Designing a minibinder against a CRM domain-containing protein

The target is a CRM domain-containing protein, a member of a family known for binding RNA, and the sequence used here may be only one domain of it.

Target sequence: MLTGKQKRFLRAEAHHLTPIFQVGKGGVNENMITQIKEALEVRELIKVAILQNNNDDKHQVAEDLAAGAGAELVQLIGHTVVLYKESRENKTIKLP

Starting minibinder, 76 residues: SEAAYRQGAAEFNANYQRYADLSKLDEEAQDMFNDLNELIQEFAEEDDPQVRQYIAKDFVYTFPELKAKIAAIEAQ

Predicted starting complex, target first:
């Protein structure tokens, strides 16, 4: 869905963000996905941290978060995941 | 800015082997190193001024973070 240009834009915009969710040893679950969906509706662009006590593959965690939330996986660097989803009600980010 | 990008890219390239070697010691540093190396290549190949600006901004923000990681590794 996102073009390469749009992903580069979003990666640049995300640098100032701090993670608002942490994925711990419980992994990715339905309650977390619901909370992420709600946050994306308000913010459109968020960071999620994968804690060191999580034993899952970080790439799989990032994919599960994106798929579960219906979001785009913008970046995975270290253990930080950047997700984007256009808000239905609160559109604020203007993609190039 | 593009000037800040070019200064940072020159520094990255001048220290390329040191950054490559030390980044292997930390997963986050390795990801940052790989990303920065890719950004330099993409900047050189990109014709769209707006995309070049986004690439430059991404580099300028990420490179200090890699340098901080490298400094921490060297201090250990």
């Amino acid at each position: 869905m996102l073009t390469g240009k749009q992903k580069r834009f979003l990666r640049a915009e995300a640098h100032h963000l701090t993670p608002i969710f942490q994925v711990g040893k419980g992994g990715v679950n339905e309650n977390m996905i619901t909370q992420i969906k709600e946050a994306l509706e308000v913010r459109e662009l968020i960071k999620v941290a994968i804690l060191q006590n999580n034993n899952d593959d970080k790439h799989q965690v990032a994919e599960d978060l994106a798929a579960g939330a219906g979001a785009e996986l913008v970046q995975l660097i270290g253990h930080t995941v950047v997700l984007y989803k256009e808000s239905r009600e609160n559109k604020t980010i203007k993609l190039p | 800015s593009e000037a800040a990008y070019r200064q940072g890219a020159a520094e990255f390239n001048a220290n390329y082997q040191r950054y490559a070697d030390l980044s292997k010691l930390d997963e986050e540093a390795q990801d940052m190193f790989n990303d920065l190396n890719e950004l330099i290549q993409e900047f050189a190949e990109e014709d769209d001024p707006q995309v070049r600006q986004y690439i430059a901004k991404d580099f300028v923000y990420t490179f200090p973070e890699l340098k901080a990681k490298i400094a921490a590794i060297e201090a250990q």

The target's site includes the helical residues K5, R8, F9, R11, A12, E13, H15 and K58, the strand residues Q75 and I77, and the loop residues G78, H79 and P96. The binder meets it with its second and third helices and the loop between them. All structures here are computer models, and every effect on binding is predicted from them, not measured. Each candidate makes one change to the reference, the best design so far.

E28D, in the binder's second helix, improves predicted binding. The glutamate lies against target G78, and the aspartate keeps that contact while adding a hydrogen bond to target H79. The shorter side chain appears to put its carboxylate in a better place for this loop. Elsewhere, binder D31 gains contact with G78, and binder L39 draws away from target R8. The D28 design becomes the reference.

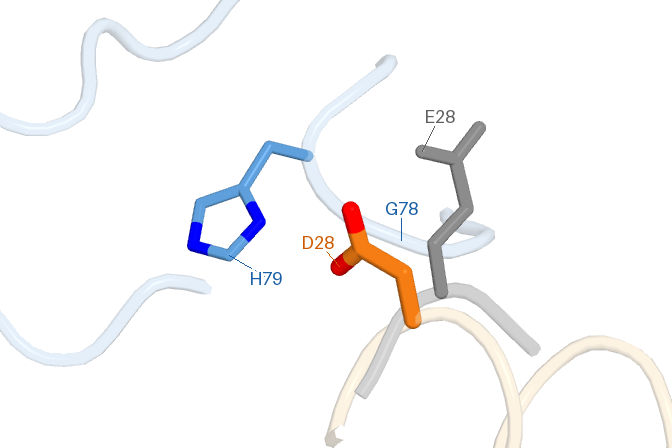
E28D beside target G78 and H79, with the old side chain in gray, the new one in orange and target residues in blue. Throughout, dashed lines are the polar contacts of just the one model drawn; the text follows the consensus of the predictions, so the two can differ.

E42G, farther along that helix, is predicted to be very damaging. E42 forms a salt bridge with target R8, and with glycine the binder cannot be placed reliably. Glycine removes the charge and also tends to destabilize helices, so either effect could be responsible.

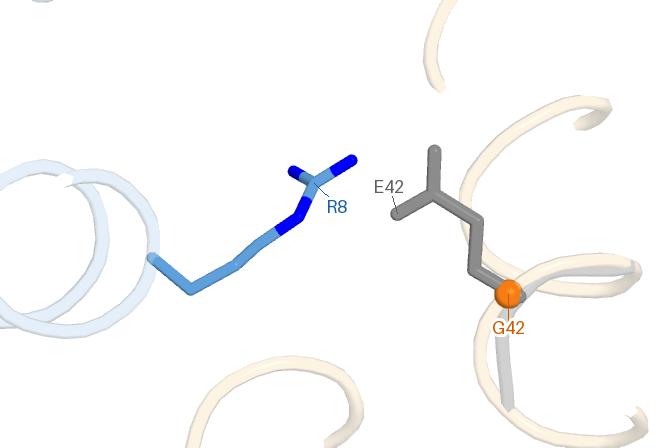
E42G near target R8, with the variant laid onto the earlier design's pose.

With D58Q, in the third helix, the modelled interaction gets much weaker. Binder D58 makes salt bridges with target R8 and R11, and it touches and hydrogen bonds to H15. Glutamine is longer and neutral, which probably suits this basic patch poorly, though the variant's pose is too uncertain to show what it does.

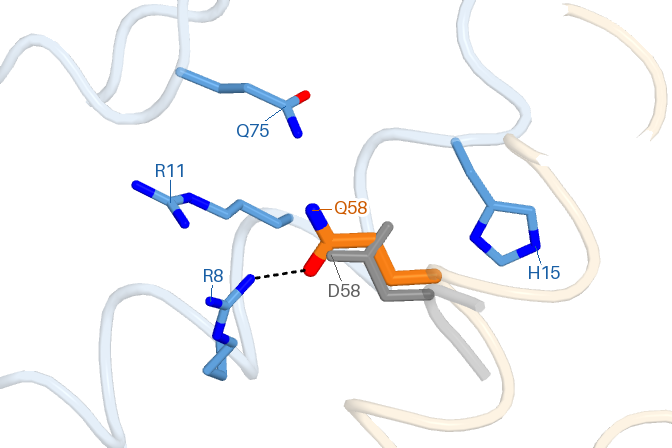
D58Q with target R8, R11, H15 and Q75.

L39F, in the second helix, ranks worse. The leucine only grazes target R8, so there is little direct contact to lose. A rigid aromatic ring may be hard to fit here, but the model offers no dependable pose to confirm that.

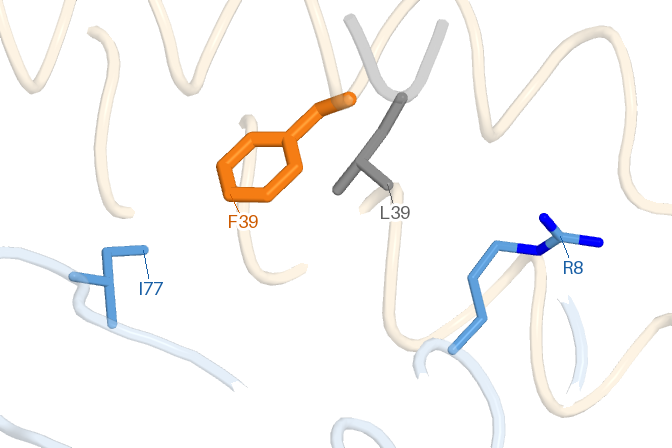
L39F with target R8 and I77.

Y61S, in the third helix, reduces predicted binding. The tyrosine rests against target H15, offering a broad surface to the histidine ring. Serine keeps a hydroxyl but has neither the ring nor the reach. The binder's placement becomes uncertain, so lost packing is only a likely explanation.

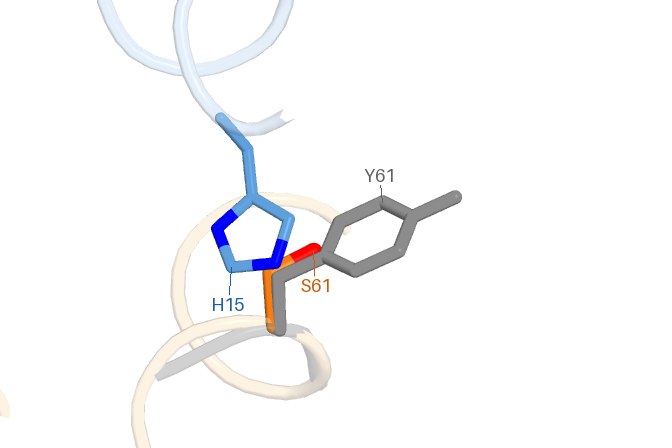
Y61S beside target H15.

Q50R, near the start of the third helix, is predicted to be harmful. Q50 lies along target K5 and hydrogen bonds to it, whereas the arginine makes no lasting contact with the target. Arginine cannot accept a hydrogen bond from lysine, and their like charges probably keep them apart.

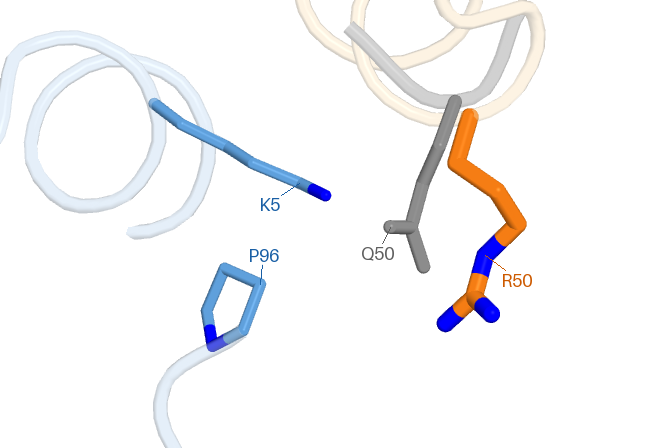
Q50R with target K5 and P96.

Q50Y also makes the modelled interaction weaker. In place of the glutamine's hydrogen bond and close fit with target K5, there is no trustworthy binding pose. Tyrosine is uncharged, so repulsion cannot explain this loss; its stiff ring may simply fit the lysine less well than a flexible amide.

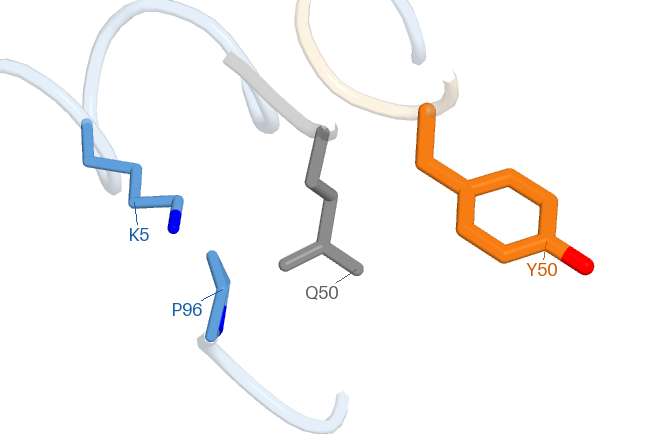
Q50Y with target K5 and P96.

D58E ranks worse, though by less than D58Q. The aspartate's links to target R8, R11 and H15 give way to a pose that cannot be trusted. Because glutamate keeps the charge and adds only a methylene, the result suggests that the carboxylate's position matters as well as its charge.

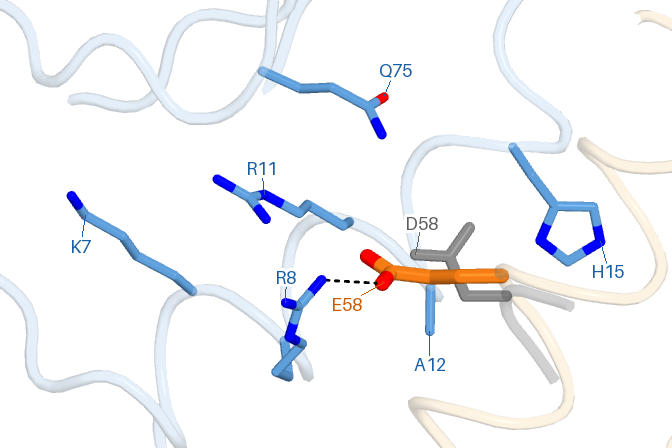
D58E among target K7, R8, R11, A12, H15 and Q75.

M32Y, in the second helix, is predicted to be highly advantageous. Methionine and tyrosine both sit against target I77, so the identity of the partner does not explain the gain. A broad, rigid ring plausibly covers the exposed isoleucine better than a thin, flexible chain does. This design, carrying D28 and Y32, is the new reference.

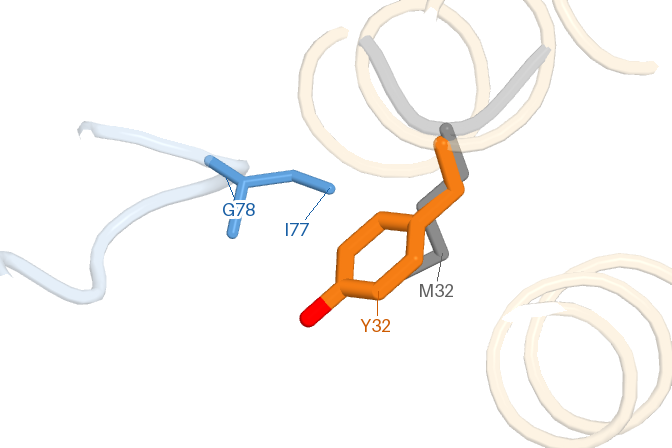
M32Y beside target I77 and G78.

Predicted binding falls sharply with Y32L. Leucine still touches target I77, as the tyrosine does, so a hydrophobic contact alone is evidently not enough. Together with the methionine result, this points to the tyrosine's size or flat shape, although a role for its hydroxyl is not excluded.

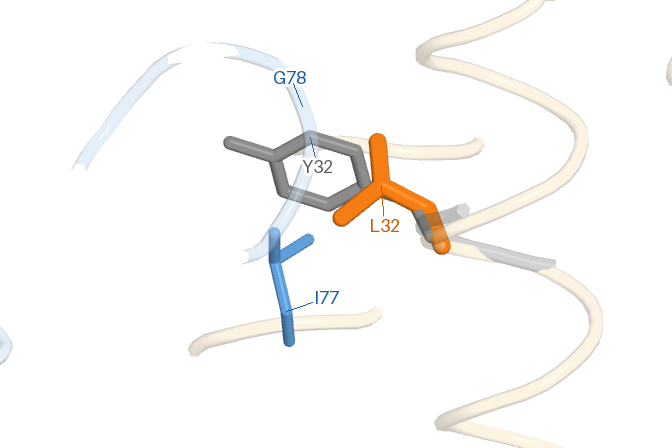
Y32L beside target I77 and G78.

E42W ranks far worse. Tryptophan lies against target R8 and R11 but gives up the glutamate's salt bridge with R8. Binder D58 also loses its bridge with R8 and pairs with R11, as does binder D35. The new contacts apparently do not make up for leaving R8 without those acidic partners.

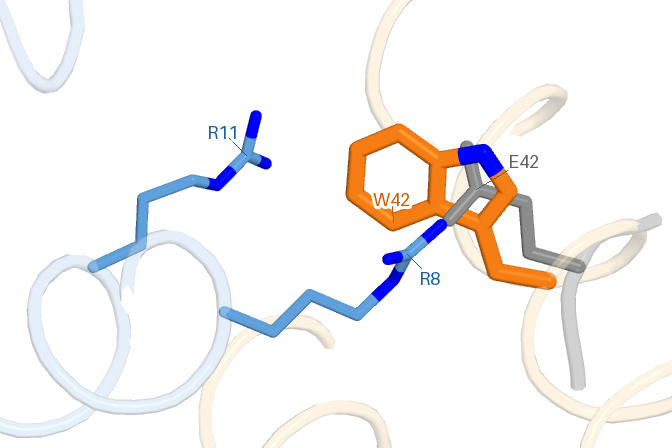
E42W with target R8 and R11.

Q50E leaves predicted binding essentially unchanged. Glutamate keeps the glutamine's shape and its contact with target K5, and turns the hydrogen bond into a salt bridge. The charge may add little because binder D48 already pairs with this lysine. The change is tolerated, but the reference keeps Q50.

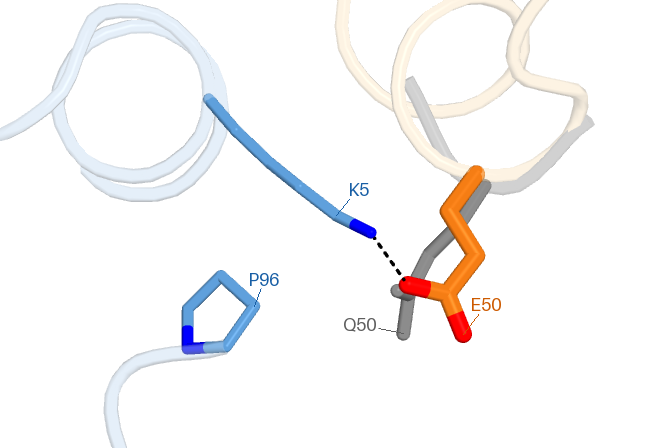
Q50E with target K5 and P96.

D28F is predicted to be strongly harmful. Phenylalanine touches both target G78 and H79, but it cannot make the aspartate's hydrogen bond to H79. The original glutamate lacks that bond too, so a short polar group seems to serve this loop better than extra reach or bulk.

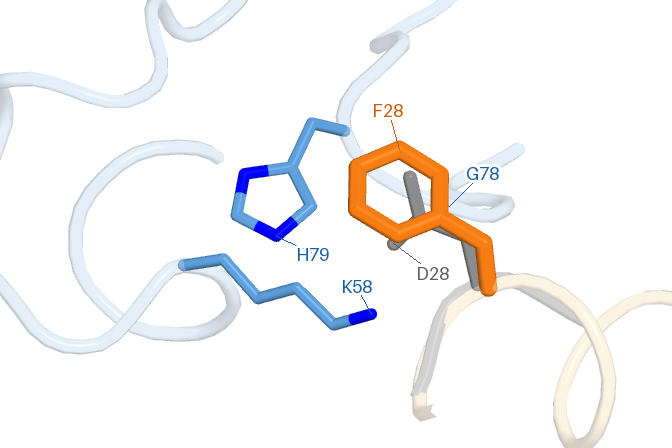
D28F with target K58, G78 and H79.

D31L, also in the second helix, greatly reduces predicted binding. D31 forms a salt bridge with target K58 and nestles against G78, hydrogen bonding to its backbone. Leucine has a similar branched shape but can make neither polar interaction. That probably accounts for the loss, although the variant has no reliable pose to inspect.

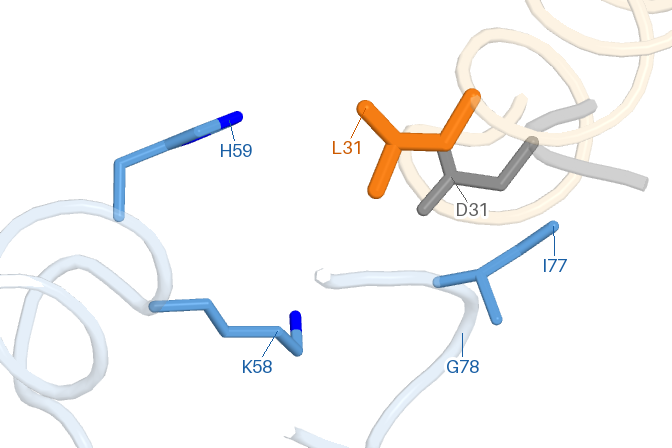
D31L with target K58, H59, I77 and G78.

The modelled interaction gets much weaker with E42Q. Glutamine still reaches target R8, but through a hydrogen bond instead of a salt bridge. With size and shape nearly unchanged, this is the clearest sign that position 42 needs its negative charge, a reading that also fits the glycine and tryptophan results.

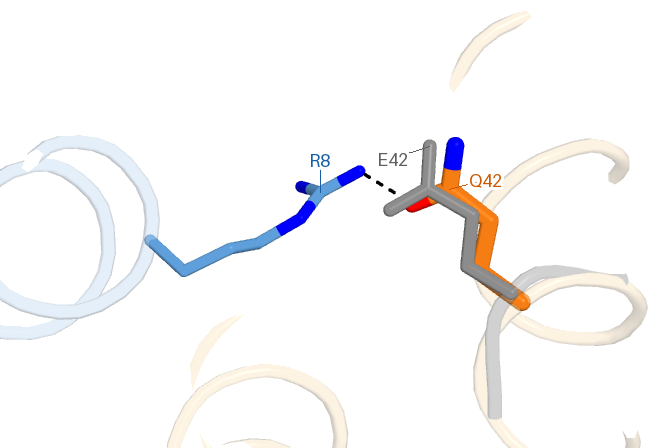
E42Q beside target R8.

D58A is predicted to be severely damaging. In the current reference, D58 pairs with target R8 and hydrogen bonds to H15 through both side chain and backbone. Alanine holds no stable contact with the target, and binder T62 loses its own hydrogen bond to H15. The aspartate may therefore help seat this whole stretch of helix.

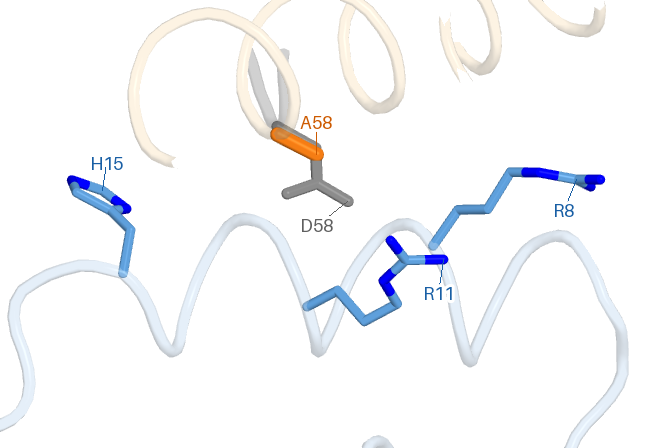
D58A with target R8, R11 and H15.

Y32T ranks much worse. The small threonine hardly reaches target I77, which the tyrosine lies against, and the hydrogen bond from binder T62 to target H15 disappears. Like methionine and leucine, threonine presumably covers less of the isoleucine than the ring does, and its branching is also unfavorable in a helix.

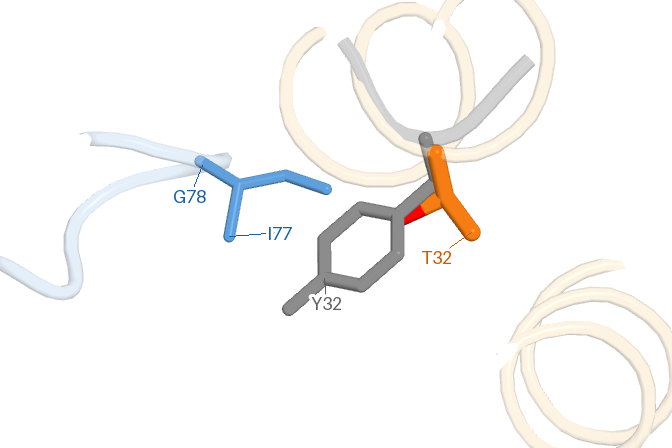
Y32T beside target I77 and G78.

L39A reduces predicted binding. Both leucine and alanine make only marginal contact with target R8, and binder D35 gains a salt bridge with R11, so the contacts do not explain the decline. Since phenylalanine also ranks worse, leucine may be the size that supports the surrounding structure.

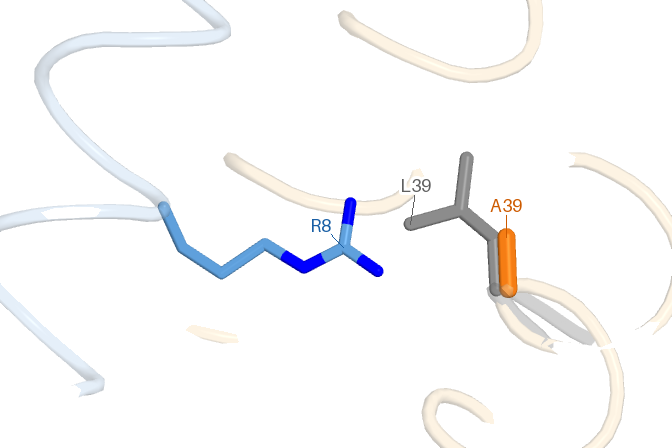
L39A near target R8.

With D48E, in the loop between the second and third helices, predicted binding is greatly reduced. The salt bridge with target K5 survives, but binder Q50 loses its hydrogen bond and contact with K5, and binder Y54 no longer touches the lysine. New contacts from binder E27 and D28 to target K58, and from binder D35 to R11, do not compensate. The longer acid appears to disturb the close fit around K5.

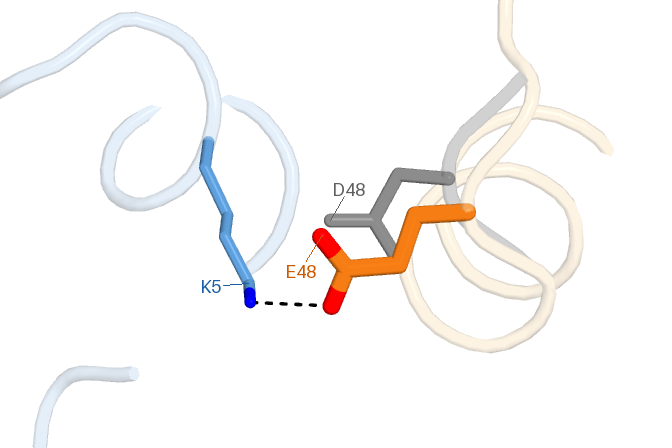
D48E beside target K5.

The best design overall carries E28D and M32Y. It ranks far better than the starting design, and its interface is predicted with confidence.

Final sequence: SEAAYRQGAAEFNANYQRYADLSKLDEDAQDYFNDLNELIQEFAEEDDPQVRQYIAKDFVYTFPELKAKIAAIEAQ

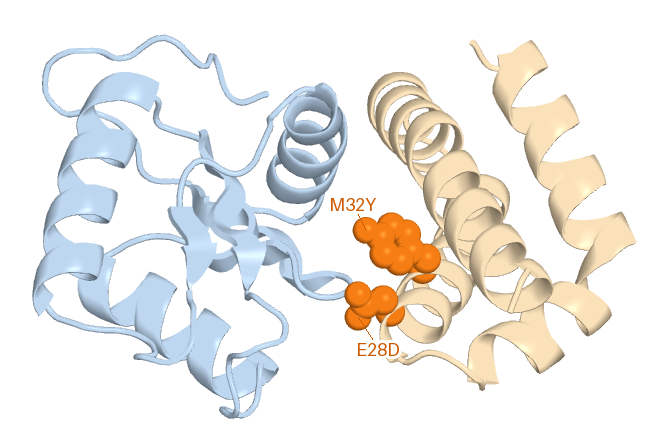
The final complex, with the target in pale blue, the binder in pale orange and the side chains that differ from the start as orange spheres.

For this target, the predictions favor acids of specific length facing its basic residues. Target R8 is best met by binder E42 and D58, with D58 also bonding to H15. Target K5 suits aspartate at binder position 48, backed by glutamine or glutamate at 50. At the other end of the site, binder D31 joins target K58 and the G78 backbone, while D28 bonds to H79.

The predictions also favor tyrosine at binder position 32 over target I77, tyrosine at 61 against H15, and leucine at 39. Binder E27, D35, V51, Y54, I55, K57 and T62 contribute contacts too, but are not varied, so their preferences remain open.

The changes to avoid, on these predictions, are neutralizing the acids at 31, 42 and 58, lengthening the aspartates at 28, 48 and 58, placing arginine at 50, and shrinking either tyrosine at 32 or 61. Aromatic rings at 28, 39, 42 and 50 are disfavored as well, even where they touch more of the target.